Target, thymidylate kinase: MKGLFVTFEGGEGAGKSSMLHAIGKELSEEGYQVLETREPGGIEIAEKIRHVILDTSHTAMDARTEALLYAAARRQHLVEKVVPALQEGKIVLCDRFIDSSLAYQGYARGLGMDEVYKVNDFAIEHCMPELTLLFDIEPSEGLSRIAANKGREQNRLDLEEIDFHQKVHDAYHQLADKYPNRIKVINAGQSFDKVKTAAYQALRTRLPAAK

Starting minibinder: SLRERLEEALEELREEGQSPEDVLMDALFYLAEEYEDTELGRRLFELADEVDPDFDHPVPEEDVDDGVWAILDALEDGGEEALEAAVERVRKVV

Predicted structure:
Amino acid sequence: MKGLFVTFEGGEGAGKSSMLHAIGKELSEEGYQVLETREPGGIEIAEKIRHVILDTSHTAMDARTEALLYAAARRQHLVEKVVPALQEGKIVLCDRFIDSSLAYQGYARGLGMDEVYKVNDFAIEHCMPELTLLFDIEPSEGLSRIAANKGREQNRLDLEEIDFHQKVHDAYHQLADKYPNRIKVINAGQSFDKVKTAAYQALRTRLPAAK
Amino acid sequence: SLRERLEEALEELREEGQSPEDVLMDALFYLAEEYEDTELGRRLFELADEVDPDFDHPVPEEDVDDGVWAILDALEDGGEEALEAAVERVRKVV
Repeated sequence: MKGLFVTFEGGEGAGKSSMLHAIGKELSEEGYQVLETREPGGIEIAEKIRHVILDTSHTAMDARTEALLYAAARRQHLVEKVVPALQEGKIVLCDRFIDSSLAYQGYARGLGMDEVYKVNDFAIEHCMPELTLLFDIEPSEGLSRIAANKGREQNRLDLEEIDFHQKVHDAYHQLADKYPNRIKVINAGQSFDKVKTAAYQALRTRLPAAK
Repeated sequence: SLRERLEEALEELREEGQSPEDVLMDALFYLAEEYEDTELGRRLFELADEVDPDFDHPVPEEDVDDGVWAILDALEDGGEEALEAAVERVRKVV
């Protein structure tokens, strides 16, 4: 495929969405065709699968069922939106992908990273991102950024919630250690401009010549 | 006008099949770019980041429109109080 598939990963409060947008804008200004997306991406089948996952009346949904449904939605978004864009030569910037399932479902929820990987490997076939930008922030700092937008004190966060986010952070670092050529760690504790510069430098090494 | 250009941008996003949640976030990024290099643009950019749909709550299209147009109205004709009210309205949509 002629395009470049780039994914954005990290815990809550890392600024992934705003960074994805800012990098997409800069790439577009340099002449690249860019698709900014996230699952389910407006894809009808994927949207319906997400509605099944998010329906609060489904209180009996098993964690493995949830993981399978996420993988199914991922597959549909991939084949209908991401793959066609890559075939057109676009730079695809995707907010979360397989590594989110590995970190959140596989490790932090305890389903097993290897098992979740097998499910997602089947779902994505051979369409792995060439580059994953991991926006690394300490869980306590990320949660503080989220709480600050409401002006509310975060003293009601219990130890289980903090522990879950720490597991997600640990999982992302295990993945970065395992896949150092694909996953590049970006220090998200810096100013926005410094984070953008570091992220763009990592991406720059993978860019084709601009048309 | 800005309103006409924003209407066109939203229509394009919806024709691409983006969810209402994503349309809201992208509309806020669009407005932030119109006020680029200003404090208003920075505030809108931060708001777009705050309403990140990571928590996949379905949002009715009418709530997206209500939030977006409240922000635009405040930017064009309101004051700081109107802008703060519009920002709070958007935060409640997601």

All structures and binding effects described here were predicted by computation, and none was measured.

## Candidate 1: F29Y and E50I

In the starting binder, F29 in helix 2 lay against target S18 and H21, while E50 in helix 3 rested on target N149. Scoring F29Y with E50I suggested poorer binding. The variant could not be placed reliably on the target, so neither the added hydroxyl nor the loss of the acid could be singled out as the cause. Both edits were dropped.

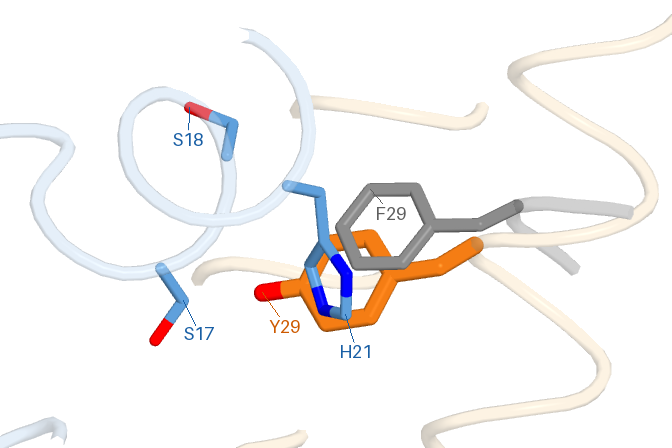
F29Y near target S17, S18 and H21, with the old side chain in gray, the new one in orange and target residues in blue. In every panel, a dashed line is a polar contact in that particular model; the description keeps to bonds found in a majority of the models.

## Candidate 2: E33Y

Binder E33, in helix 2, formed a hydrogen bond with target H21. The predicted interface for E33Y was worse than that of the starting design, which was retained. No dependable model of the complex emerged. A bulky, neutral ring may have been a poor substitute for a carboxylate beside the histidine.

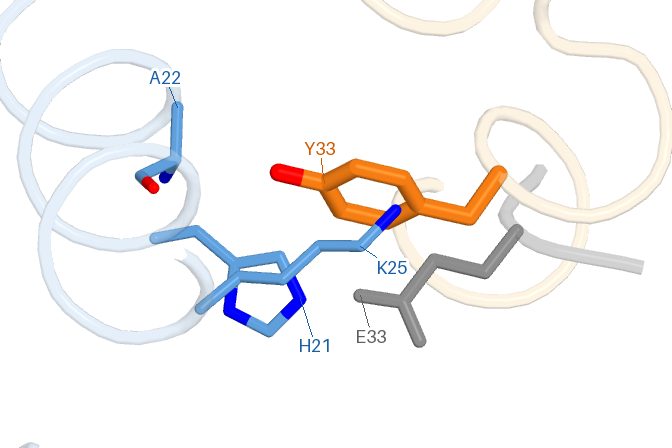
E33Y with target H21, A22 and K25.

## Candidate 3: D22E and M25V

Both edits fell in binder helix 2, where D22 leaned on target R38 and M25 only grazed target S17. In the prediction, the D22E/M25V variant performed worse than the starting design and was set aside. Its position on the target was uncertain. The longer acid may have fitted badly, or the β-branched valine may have weakened the helix.

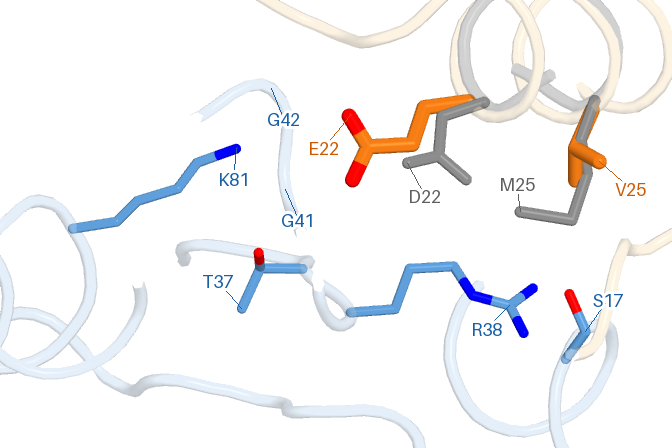
D22E and M25V among target residues including S17, T37 and R38.

## Candidate 4: E33D

This edit shortened the helix 2 acid that hydrogen-bonded to target H21 by one methylene group. E33D was notable because it greatly improved predicted binding, and it was carried forward.

Binder D33 kept the hydrogen bond, packed against target H21 and K25, and formed a salt bridge with K25. The shorter side chain probably held its charge where it could engage both residues. Elsewhere, binder S19 met target E47 and binder E21 paired with target R50, while binder D52 lost its salt bridge and P53 its packing with target R38. A wider adjustment of the interface may therefore have contributed.

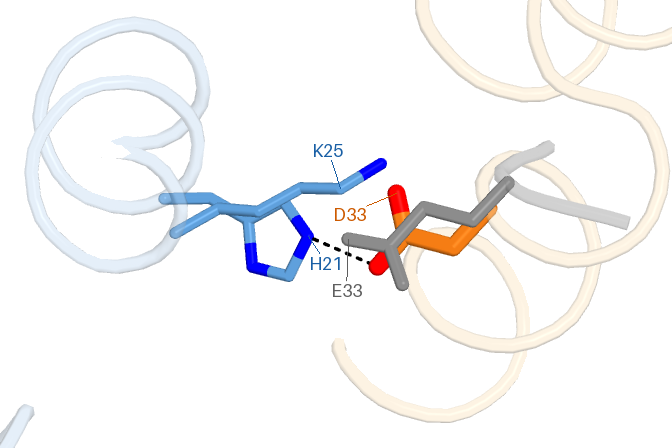
E33D with target H21 and K25.

## Candidate 5: D22S and F55Y

In the best design so far, binder D22 formed a salt bridge with target R38 but also sat near the like-charged target E47. Binder loop residue F55 contacted target E12, P40, Y70, R96 and Y104. The model indicated that making D22S and F55Y would probably improve binding, and both edits were kept.

S22 made only light contact with target R38 and E47, and Y55 lay in a different place, against target I146 and K150. New hydrogen bonds linked the backbones of binder E16 and P53 to target E44 and R50, respectively, and binder D54 gained a salt bridge with target K16, although some packing was lost elsewhere. Relief of charge repulsion or the repositioned loop could explain the gain, but the edits were not tested separately.

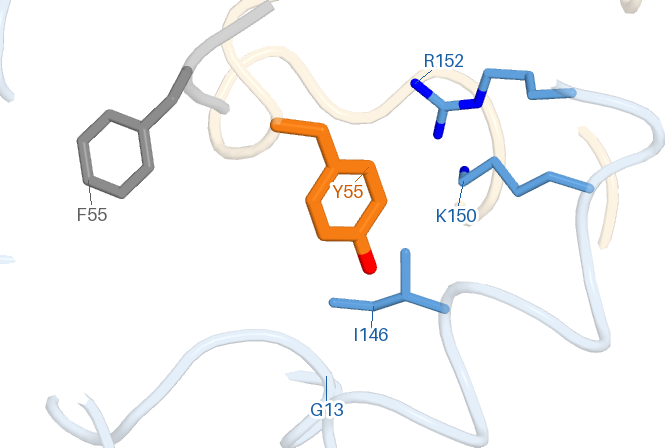
F55Y with target G13, I146, K150 and R152, with the old binder superimposed on the new pose.

## Candidate 6: G17H and F45H

Binder G17, in a loop, skimmed target I43, E44 and E47, and F45 in helix 3 sat against target S18 and F192. Scoring G17H with F45H pointed to weaker binding than the best design so far, and neither edit was kept.

H17 packed against target I43 and E44, but H45 only brushed target S18 and H21. Binder E16 lost its bonds to target E44 and K81, as did binder Q18 to target G42. Replacing the glycine may have distorted the loop, and histidine may have been too polar to replace phenylalanine.

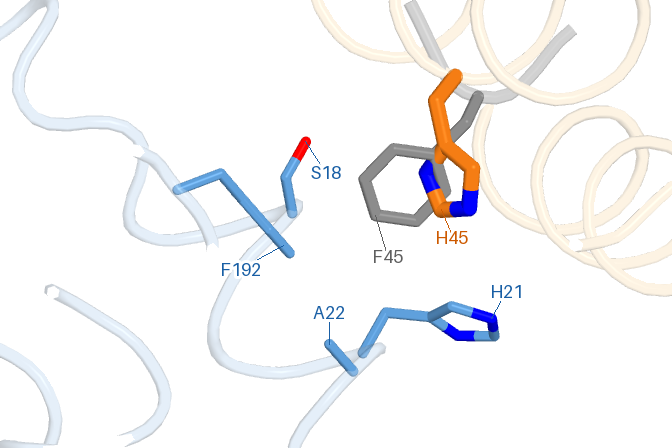
F45H with target S18, H21, A22 and F192.

## Candidate 7: F29Y and D49L

Binder F29 covered target S17, S18 and H21, while D49 in helix 3 had marginal contact with target G15, S18 and N149. The computed interface for F29Y with D49L was far worse than that of the best design so far, and the pair was rejected. The binding geometry was unresolved. Both candidates containing F29Y had lost ground, hinting that the hydroxyl was poorly accommodated, although each carried a second edit.

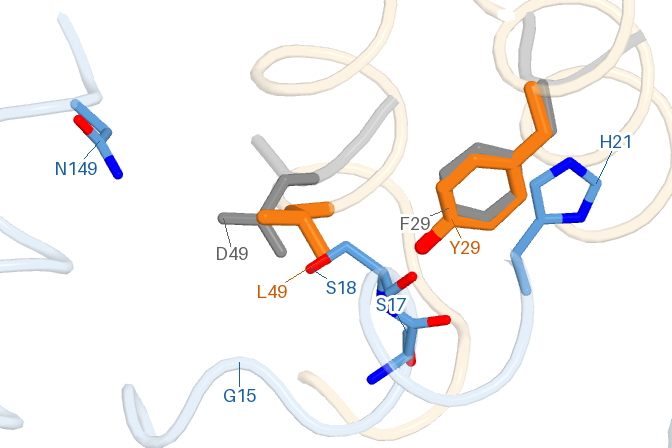
F29Y and D49L, overlaid on the earlier design's pose, with target G15, S17, S18, H21 and N149.

## Candidate 8: E16D and F45D

Binder E16, in helix 1, made a backbone hydrogen bond with target E44 and a salt bridge with target K81. Binder F45 rested on target S18 and F192. As modelled, the E16D/F45D variant performed much worse than the best design so far and was discarded.

D16 preserved the salt bridge but not the backbone bond, and D45 had no consistent partner. Binder Q18 separated from target G42, and binder E21 lost its salt bridge with target R50. A small acid probably could not replace the ring's nonpolar packing, and shortening residue 16 may have shifted the adjacent loop.

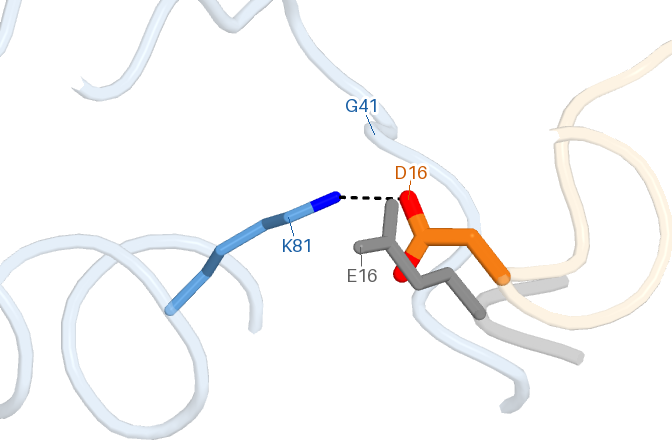
E16D with target G41 and K81.

## Candidate 9: F29A and E50F

Binder F29 lay across target S17, S18 and H21. Binder E50 touched target N149 and hydrogen-bonded through its backbone to target K150. F29A with E50F was of interest because it severely impaired predicted binding, and it was not adopted. There was no trustworthy arrangement of the complex to inspect. Alanine plausibly left a gap where the ring had been, though the added bulk at position 50 could also have been responsible.

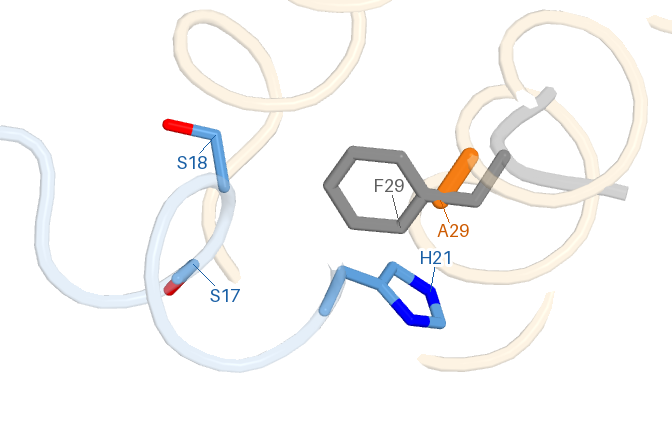
F29A with target S17, S18 and H21.

## Candidate 10: H57K

Binder H57 sat in a loop and had no persistent contact with the target. According to the prediction, making H57K would probably compromise binding severely, so histidine was retained.

K57 placed a positive charge near target K150, which suggested repulsion. In another part of the binder, E16 lost its bonds to target E44 and K81, and Q18 its bond to target G42. Even a position without a direct partner thus appeared sensitive to nearby charge.

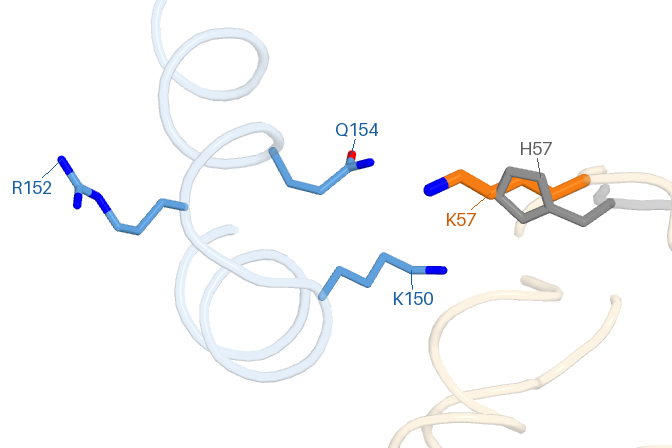
H57K with target K150, R152 and Q154.

## Candidate 11: F45M and P58L

Binder F45 contacted target S18 and F192, whereas binder loop residue P58 had no stable partner. Scoring F45M with P58L suggested better binding, and this variant became the best design so far.

M45 settled against target S18 and H21, and L58 reached target H51. Binder S19 and D54 gained packing with target E47 and R96, respectively, and the binder H57 backbone bonded to target R50. Binder E16 gave up its backbone bond to target E44, and binder D56 its salt bridge with target R50. Flexible methionine may have preserved nonpolar packing while leucine freed the loop backbone and added a contact, but their shares of the gain were unknown.

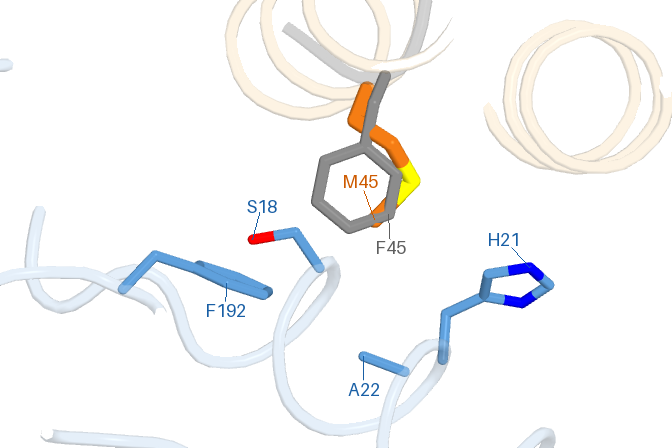
F45M with target S18, H21, A22 and F192.

## Candidate 12: S19K

Binder loop residue S19 lay against target E47 and hydrogen-bonded to it through the backbone. The predicted interface for S19K was far worse than that of the best design so far, and serine stayed.

Rather than pairing with target E47, K19 lay against target P40 and the positively charged R50. Binder Q18 lost its hold on target G42, and binder E21 its packing with target R50. The lysine's length and charge probably both disturbed this loop.

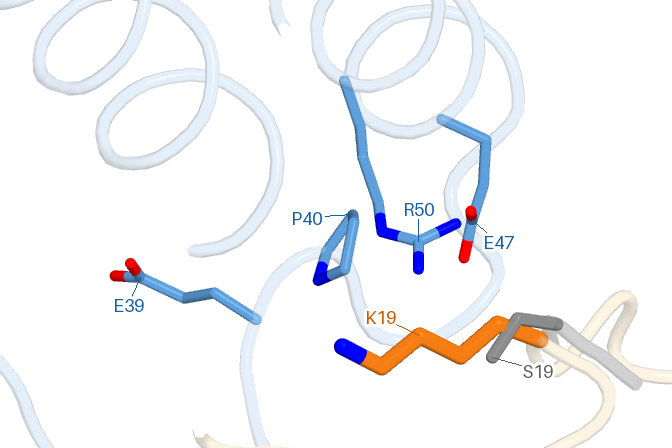
S19K with target E39, P40, E47 and R50.

## Candidate 13: P53S

The backbone of binder loop residue P53 hydrogen-bonded to target R50. In the computed comparison, the P53S variant performed worse than the best design so far and was dropped.

S53 touched target I146 instead. Binder D49 and D52 gained packing around target G15, S17 and S18, but binder S19, E21 and M25 lost theirs. Proline's rigidity may have held the loop in a shape that suited the wider interface.

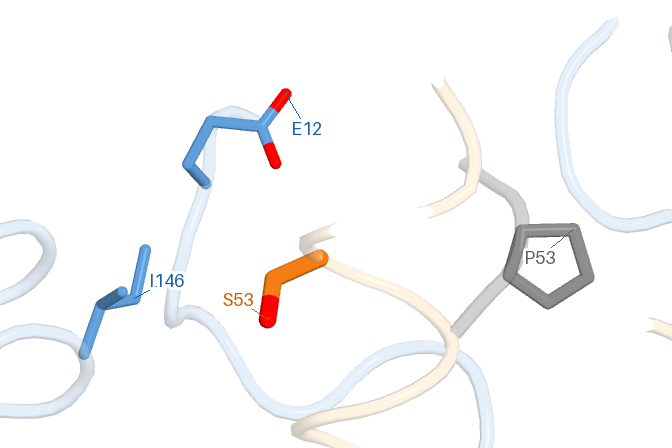
P53S with target E12 and I146, with the old binder superimposed on the new pose.

## Candidate 14: E16W and M45H

Binder E16 formed a salt bridge with target K81, and M45 rested on target S18 and H21. E16W with M45H merited attention because it sharply weakened predicted binding, and neither edit was kept. The model gave no reliable placement. Tryptophan could not supply the salt bridge, and histidine may again have been too polar at position 45.

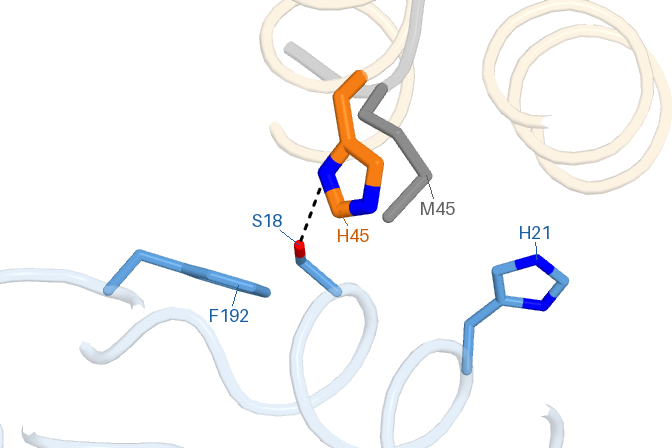
M45H with target S18, H21 and F192.

## Candidate 15: G17Y and F29L

Binder G17 lightly touched target I43, E44 and E47, while F29 spanned target S17, S18 and H21. Modelling indicated that making G17Y and F29L would probably compromise binding, and the pair was set aside.

Y17 packed against target I43 and E44, but binder E16 and Q18 lost their bonds to target K81 and G42, as in the candidate containing G17H. L29 no longer reached target S17, although binder M45 gained contact with target F192. Loop distortion, reduced coverage at position 29, or both could have been responsible.

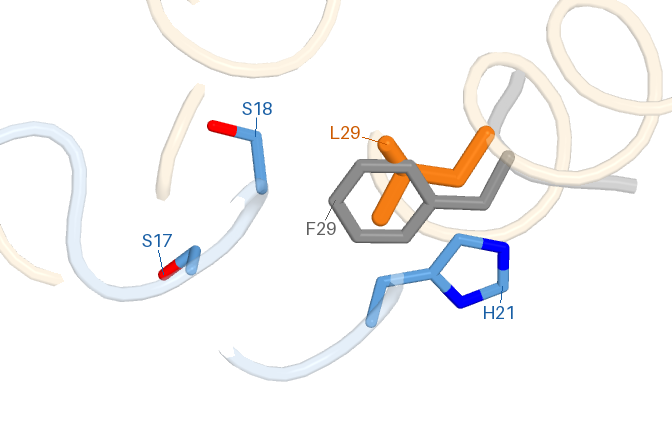
F29L with target S17, S18 and H21.

## Candidate 16: Q18E and P53E

Both edits introduced acids into binder loops. Q18 lay against target G42 and hydrogen-bonded to its backbone, while the P53 backbone bonded to target R50. Scoring Q18E with P53E suggested much poorer binding, and both were rejected.

E18 gained a salt bridge with target K81 but lost the hydrogen bond, possibly because it lacked the amide donor. E53 bonded to the backbone of target G13 and contacted target I146 and the like-charged E12. Repulsion and the lost bonds may have outweighed the new interactions.

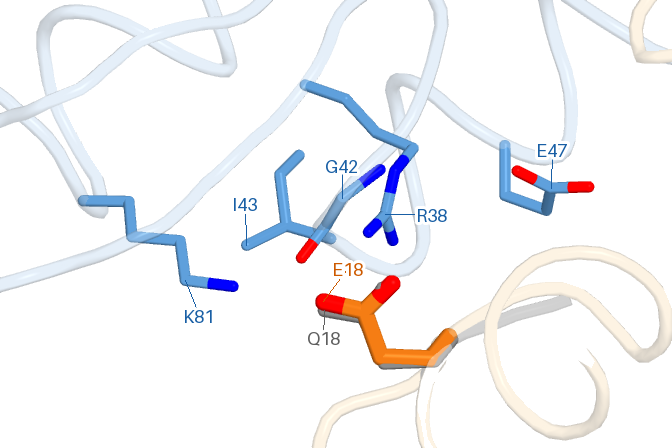
Q18E with target R38, G42, I43, E47 and K81.

## Final design and target preferences

The best design overall was candidate 11, which carried D22S, E33D, F45M, F55Y and P58L. It was predicted to bind far better than the start, with a confidently modelled interface.

Final sequence: SLRERLEEALEELREEGQSPESVLMDALFYLADEYEDTELGRRLMELADEVDPDYDHLVPEEDVDDGVWAILDALEDGGEEALEAAVERVRKVV

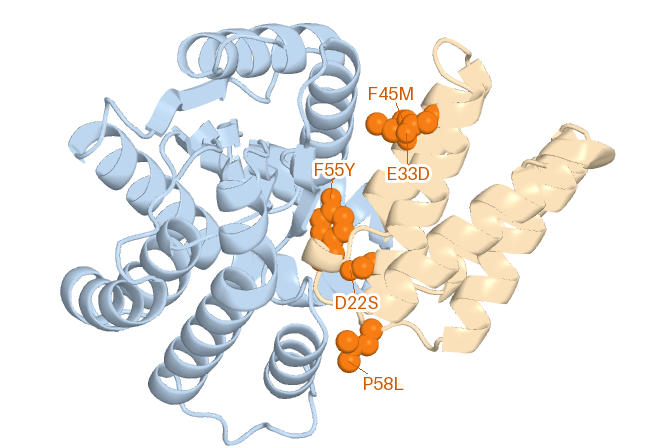
The final complex, with the target in pale blue, the binder in pale orange and side chains that differ from the start as orange spheres.

The predictions most clearly favored a short acid at binder position 33, engaging target H21 and K25, the only gain traced to a single edit. Nearby, they favored nonpolar packing on target S18 and H21 from binder F29 and M45. Binder acids E16, E21, D26 and E36 met target K81, R50, R38 and K25, respectively, and binder D54 met target K16 and R96, although most of these acids were never varied.

In the binder loops, the predictions favored a small G17, an amide at Q18 for the target G42 backbone, a compact S19 and a rigid P53. Binder S22 with Y55, and M45 with L58, were supported only as pairs. The predictions disfavored tyrosine at binder position 33 and lysine at 19 or 57, near target R50 and K150. Less certainly, because the edits were paired, they also disfavored bulk at position 17, histidine or aspartate at 45, and the tested replacements of binder E16 and F29.